# Recognition of a Leptospirillum metallophosphoesterase by a minibinder

A tryptophan on a strand of this Leptospirillum metallophosphoesterase offers a binder its broad indole ring. The surrounding site combines proline and leucine side chains with several arginines. The starting design is a helical minibinder of 90 residues.

Target sequence: MSTYVVGDLHGQFSLLLDLLRKVLFDKKKDRLIAVGDVLDRGSRVGDLLFFLHEASREGWFLSVKGNHEESFLRFRSGESLSWYTAPEFGGGVTLSFFQDVSETQARILEEWIASWPLVWSSEKFLVVHGSLPPVAGTALGDHELCETRIAGSGGGHECLELRPPNLYPSWDGRLVVSGHTIVRKAGFWHDGIALVDTGAYRTGVLSAFCLETGQFFRVSGIPV

Starting binder: SLREEFKKELEELKKEVEELQKEDKEDDEDLDEEEKQDLKDFIKFYKKAIKENPDEEKVYKEIIKALKSMIKLGMNLKMIKEIIEELLKL

Folding the sequences together gives this model.
């Protein structure tokens, strides 16, 4: 079994398929985890969402929330976010897709996205979109304190947008894998943090990290 | 002093970034909106770490390591240079 953590997708369905082929992904035994920012920008966001929703139902895909998922959900709830549809943020493609599907399908997908956790955790690993809160002066083994900060007032917004990656090793000894901060080459920030967002929507480079082997993978294409 | 040693290391990194900029035209790209936010956050975070821990050698060393990681991972050179320049003002 191999668990692949893939960087910010932003609608880049073809790049995801190329990545799955490159690593010889076997949906019967392997697992795919996205670091969030699945939505917005890319023209194939609809195809990507249908694919990933089915993968989730089959038990081999999950994602953490990124700031684009949080912004989408806020916009859908009626909050006035004029910047969400700006070309730079790229929410228009996602909204157009949700307007084009049936009301029932839109609700199912929206509720599914709303269910994505802020942090995925295991014994040795943490997956988060941005960064975990700094741990200066706080005991590193306090998992409930971290979860409280992540889920704090406003639905954990600060965790999704926290930058830069922490100066110190992970605050509880687990390896953190994250996106959000764009790097040209996926790799270790330090031995406690792996960064996997290579800016696929702009660069055409999609990267992933295998939890079990510690290896990075990449594919290149023309972003759409 | 720790501050003087830190500034010497920053000047060395600044020169390295400037040499890389001469070699790689792709790093002349303007920052997008997310990179502009990253820049503000890096500057704010590192200045705060120094101001709160002015005598802690580890803080200065970890900031230098972070800047080296930015170069290693190929982050925008214009952004890295701006972070260095802001830290030199301290």

All structures and binding effects here are model predictions, and experiments might show something different.

The binder's second and third helices gather around the target's Trp189, while its acidic residues pair with the target's Arg41, Arg163, Arg184 and Arg202. Each round mutates the template, meaning the best design so far, and is compared with it. Mutations are always in the binder, and residues numbered above 90 always belong to the target.

## Round 1: Positions 62 and 75

Glu62Gly with Met75Phe ranks lower than the starting template. In the loop after helix 3, the phenylalanine keeps methionine's contact with Val183 and adds Thr181 and Trp189. Within the helix, however, Gly62 only grazes Leu167, against which the glutamate rested, and the binder's Lys72 loses its hydrogen bond to the Phe188 backbone. These losses, with glycine's poor helix propensity, may outweigh the added packing.

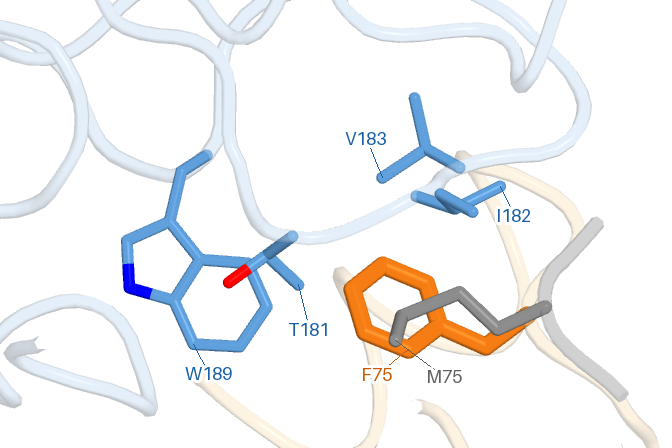
Met75Phe beside the target's Thr181, Val183 and Trp189, with the old side chain gray, the new one orange and target residues blue. The close-ups each come from a single predicted structure, whose polar contacts are dashed; the text counts only contacts that most of the models share.

## Round 2: Positions 32 and 63

The pair Asp32Tyr and Ile63Phe is predicted to weaken binding. Tyr32, in the loop before helix 2, lies against Arg202 but cannot replace the aspartate's salt bridge. Phe63 in helix 3 meets Leu167 just as isoleucine did, so the lost charge pair is the more visible cost.

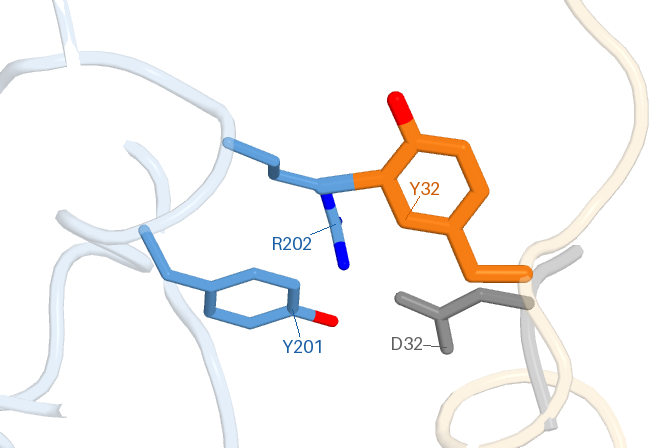
Asp32Tyr with the target's Tyr201 and Arg202.

## Round 3: Positions 33, 35 and 45

With Glu33Asp, Glu35Asp and Phe45Trp, all in helix 2, the modelled interaction gets weaker. The shorter acids give up, respectively, contact with the target's Glu88 and a salt bridge to Arg202. Trp45 retains Pro164 but leaves Leu167. The binder also shifts, separating its Asp38 from Arg163 and its Ile63 from Leu167, so the cost cannot be traced to one mutation.

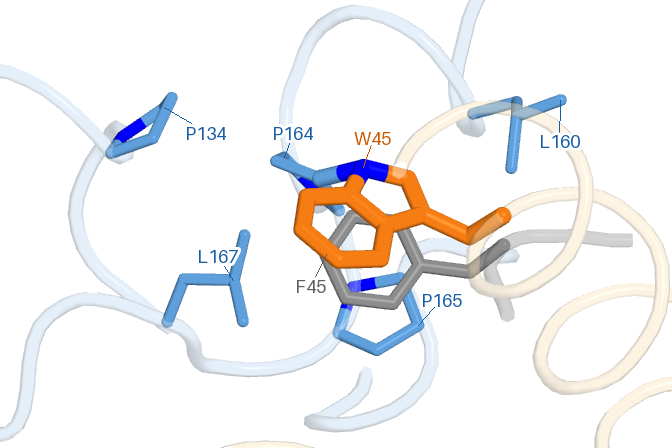
Phe45Trp near the target's Pro164, Pro165 and Leu167.

## Round 4: Positions 29, 34 and 73

Glu29Asp, Glu34Asn and Leu73Val together score far below the template, and no reliable binding arrangement emerges. In the template, the binder's Glu29 merely brushes Arg202, but its Glu34 forms a salt bridge with the target's Arg41. Its Leu73, in helix 3, nestles against Val183, Gly187 and Trp189 while making backbone hydrogen bonds with Arg184 and Lys185. Removing the charge at 34 and shortening the side chain at 73 could both contribute.

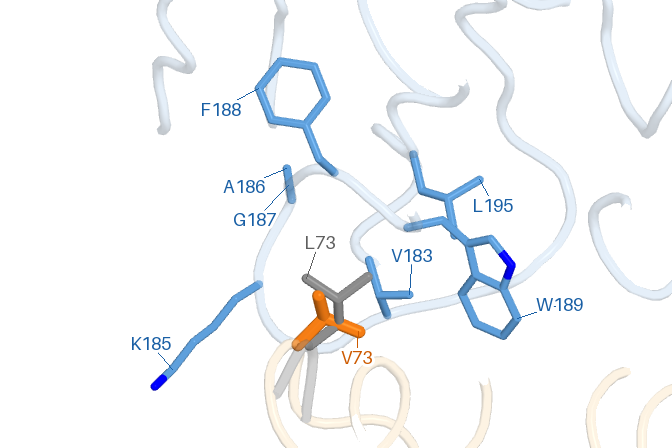
Leu73Val, laid onto the earlier design's pose, near the target's Val183, Gly187 and Trp189.

## Round 5: Positions 29 and 73

Glu29His plus Leu73Ile makes a much poorer predicted binder. His29 settles against Arg202, and Ile73 keeps the backbone bonds and the contacts with Val183 and Trp189, but misses Gly187. The binder moves: its Met75 reaches Thr181, while its Phe42 leaves Pro164 and Pro165 and its Asp38 loses the salt bridge to Arg163. Isoleucine branches closer to the backbone than leucine, which may change how the helix sits.

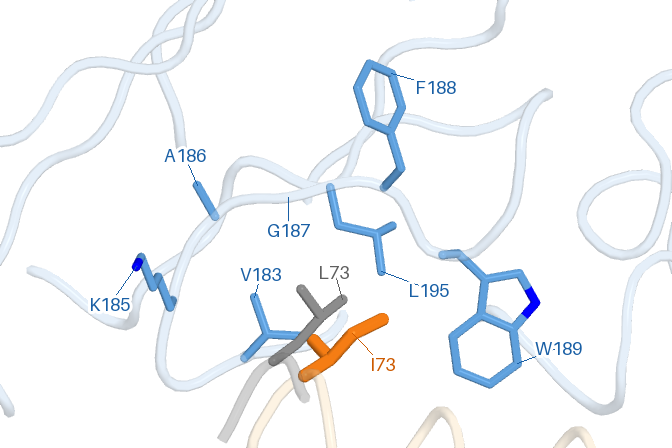
Leu73Ile among the target's Val183, Gly187 and Trp189.

## Round 6: Positions 35, 37 and 45

Glu35Gln, Gln37Glu and Phe45Glu are predicted to strengthen binding, and this design becomes the template. The mutated helix 2 positions do not explain the gain. Gln35 loses the salt bridge to Arg202, Glu37 has no lasting partner, and Glu45 gives up packing on Pro164 and Leu167 for a faint touch on Pro134.

The benefit may come from their neighbours. The binder's Glu34 gains a hydrogen bond to the target's Asn67, and its Asp38 trades the Arg163 salt bridge for a hydrogen bond to His180. That would have to offset the binder's Glu33 nearing the like charge of the target's Glu88, and its Lys72 releasing Phe188.

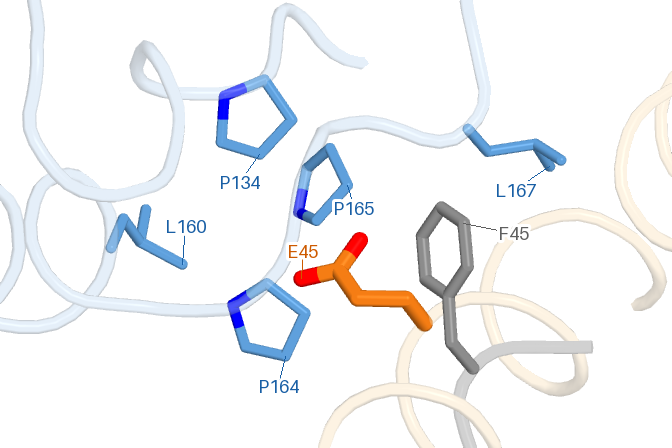
Phe45Glu with the target's Pro134, Pro164 and Leu167.

## Round 7: Positions 58, 62 and 73

The helix 3 mutations Lys58Glu, Glu62Asp and Leu73Gly rank far below the new template, leaving the binder's placement uncertain. Lys58 had no stable target contact here, and Glu62 lay against Tyr168. Glycine at 73 removes the entire side chain from between Val183 and Trp189, plausibly the most damaging change.

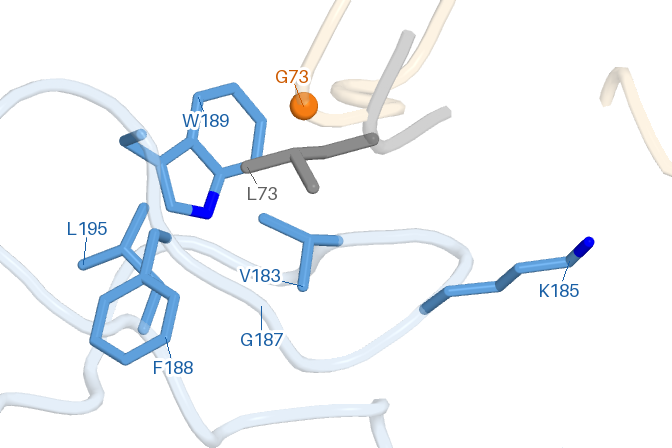
Leu73Gly beside the target's Val183, Gly187 and Trp189.

## Round 8: Positions 34 and 73

The modelled interaction becomes much weaker with Glu34Met and Leu73Met. Met73 preserves leucine's contacts and extends to Phe188 and Leu195, and the binder's Asp38 returns from His180 to Arg163. Met34, however, forfeits the glutamate's salt bridge to the target's Arg41 and its hydrogen bonds to the target's Asn67 and His68. A nonpolar side chain cannot satisfy those partners, which may explain the fall, though methionine's flexibility at 73 could also matter.

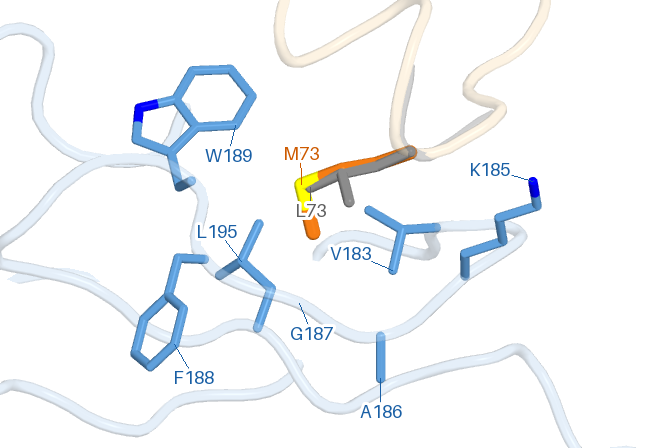
Leu73Met with the target's Val183, Phe188, Trp189 and Leu195.

## Round 9: Positions 45 and 59

Glu45Pro and Val59Ala are predicted to weaken binding sharply. The original residues only skimmed Pro134 and Tyr168, respectively, and neither replacement holds a contact. Proline lacks the amide hydrogen a helix needs, so it may distort helix 2. The binder does shift, and although its Lys65 gains a salt bridge with Asp191, its Glu34 loses the hydrogen bond to the target's His68.

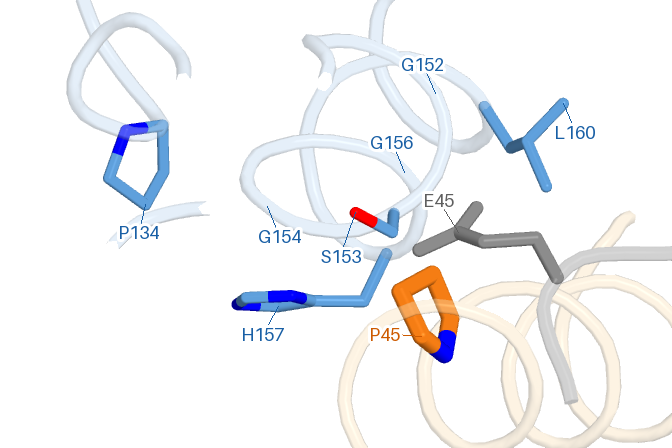
Glu45Pro near the target's Pro134, His157 and Leu160.

## Round 10: Positions 42, 59 and 73

Combining Phe42Met, Val59Tyr and Leu73Val gives a far poorer predicted binder with no dependable pose. Phe42 in helix 2 had spanned Pro164 and Trp189, so the mutations at 42 and 73 both alter residues lining the tryptophan. Tyr59 adds bulk where valine scarcely met Tyr168. Valine at 73 again accompanies a large drop, this time with the binder's Glu34 intact.

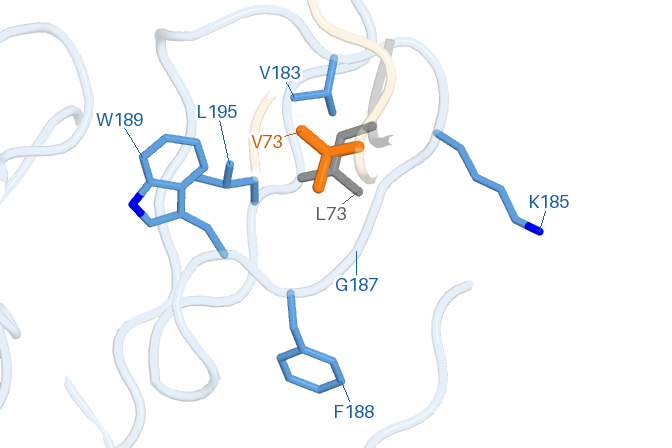
Leu73Val near the target's Val183, Trp189 and Leu195.

## Round 11: Positions 66 and 73

Ala66Phe with Leu73Glu ranks much lower, and the model cannot place the binder with confidence. Both original helix 3 residues lay against Trp189. A phenyl ring may crowd the space that suited alanine's methyl group, while glutamate brings a charge into largely nonpolar surroundings.

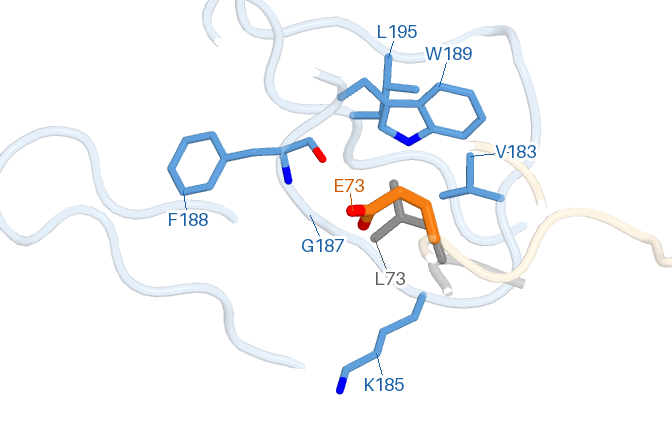
Leu73Glu beside the target's Val183, Gly187 and Trp189.

## Round 12: Positions 27 and 33

Asp27Gly and Glu33Asp score above the template, and both are carried forward. Gly27 surrenders a salt bridge to Arg184, but the binder's Glu26, in the same loop, forms one instead, perhaps helped by glycine's flexibility. Asp33 remains near the like charge of the target's Glu88, yet now nestles against it and gains a backbone hydrogen bond. The same mutation had no steady contact in round 3, suggesting that its value depends on the surrounding sequence.

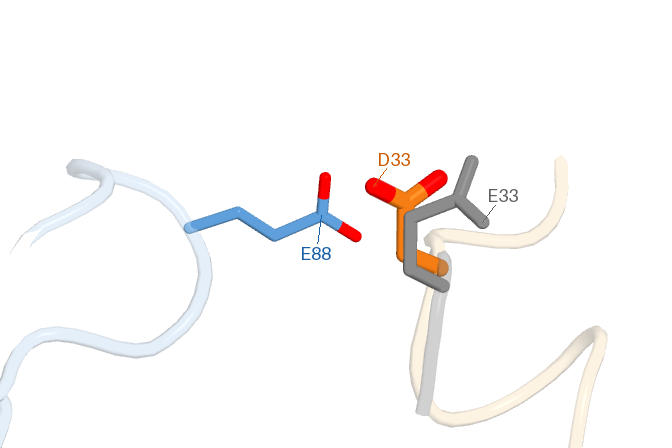
Glu33Asp next to the target's Glu88.

## Round 13: Positions 41, 53 and 54

With Asp41Tyr, Asn53Ile and Pro54Thr, predicted binding is much weaker than for the updated template. Tyr41 in helix 2 keeps Pro164, adds Arg163 and hydrogen-bonds to Asn166. In the following loop, Ile53 replaces a hydrogen bond to Tyr168 with simple packing, and position 54 stays clear of the target. The binder's Gly74 also loses its backbone bond to Arg184. These changes hardly explain so large a fall, and losing proline's rigidity may contribute.

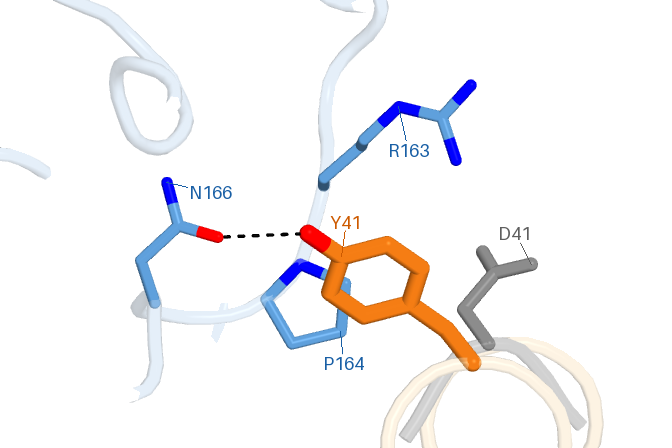
Asp41Tyr with the target's Arg163, Pro164 and Asn166.

## Round 14: Positions 34 and 58

Glu34Asp together with Lys58Asn ranks lower. Asp34 retains the links to the target's Arg41, Asn67 and His68, and remains near the target's acidic Asp37. Asn58 only brushes Tyr168, against which lysine lies in this template, and the binder's Met75 loses Trp189. Reduced packing may be the cost, or the shorter acid may have to pull helix 2 closer to keep its partners.

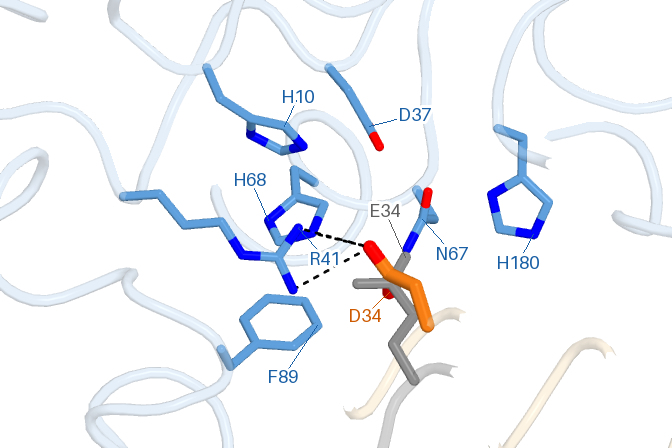
Glu34Asp among the target's Asp37, Arg41, Asn67 and His68.

## Round 15: Positions 32 and 45

Asp32Asn and Glu45Phe yield a poorer predicted binder. Asn32 removes a like-charge pairing with the target's Glu88 and hydrogen-bonds to Tyr201, but loses the Arg202 salt bridge. Phe45 lies against Arg163 and Pro164, where glutamate made only slight contact with the proline. As in round 2, added aromatic bulk does not appear to compensate for neutralizing position 32.

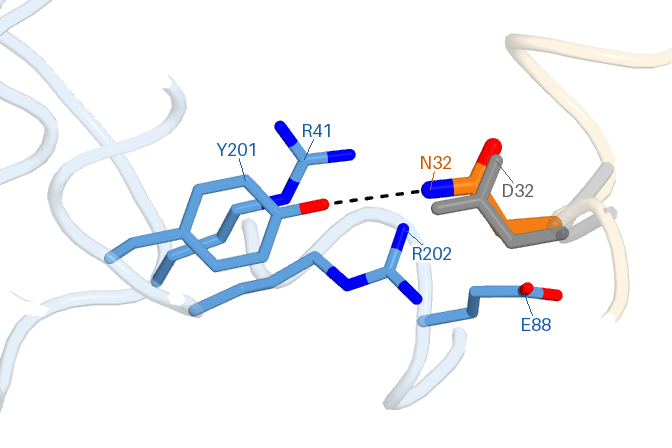
Asp32Asn with the target's Glu88, Tyr201 and Arg202.

## What the target asks of a binder

The best design is that of round 12, carrying Asp27Gly, Glu33Asp, Glu35Gln, Gln37Glu and Phe45Glu. It ranks far above the start, with a confidently predicted interface.

Final binder: SLREEFKKELEELKKEVEELQKEDKEGDEDLDDEQKEDLKDFIKEYKKAIKENPDEEKVYKEIIKALKSMIKLGMNLKMIKEIIEELLKL

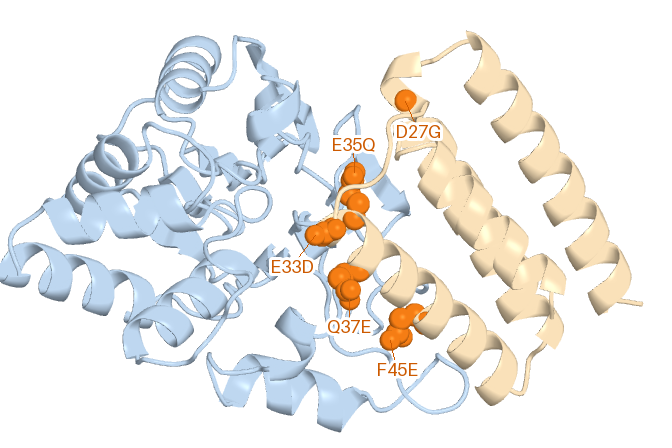
The whole final complex, with the target pale blue, the binder pale orange and side chains that differ from the start as orange spheres.

Mutations always came in groups, so preferences at single positions are inferences. The predictions favor a close nonpolar fit around Trp189, supplied by the binder's Phe42, Ala66, Met70, Leu73 and Met75, with its Ser69 bonding to the tryptophan's backbone. Position 73 appears especially demanding: every design replacing its leucine, whether with a smaller, differently branched, longer or charged residue, ranks far lower. Nearby, the binder's Tyr46, Glu62 and Ile63 cover Leu167, and its Asn53 and Lys58 engage Tyr168.

On the polar side, the predictions favor glutamate at binder position 34 for the target's Arg41, Asn67 and His68, aspartate at 32 for Arg202, and aspartate at 38 for His180, with loop acids facing Arg184. Position 45 needs no aromatic ring. They disfavor neutralizing 32 or 34, placing proline or glycine within the contacting helices, and crowding Trp189 from position 66. Extra contact at one position is worth little in these models if the backbone bonds and charge pairs elsewhere give way.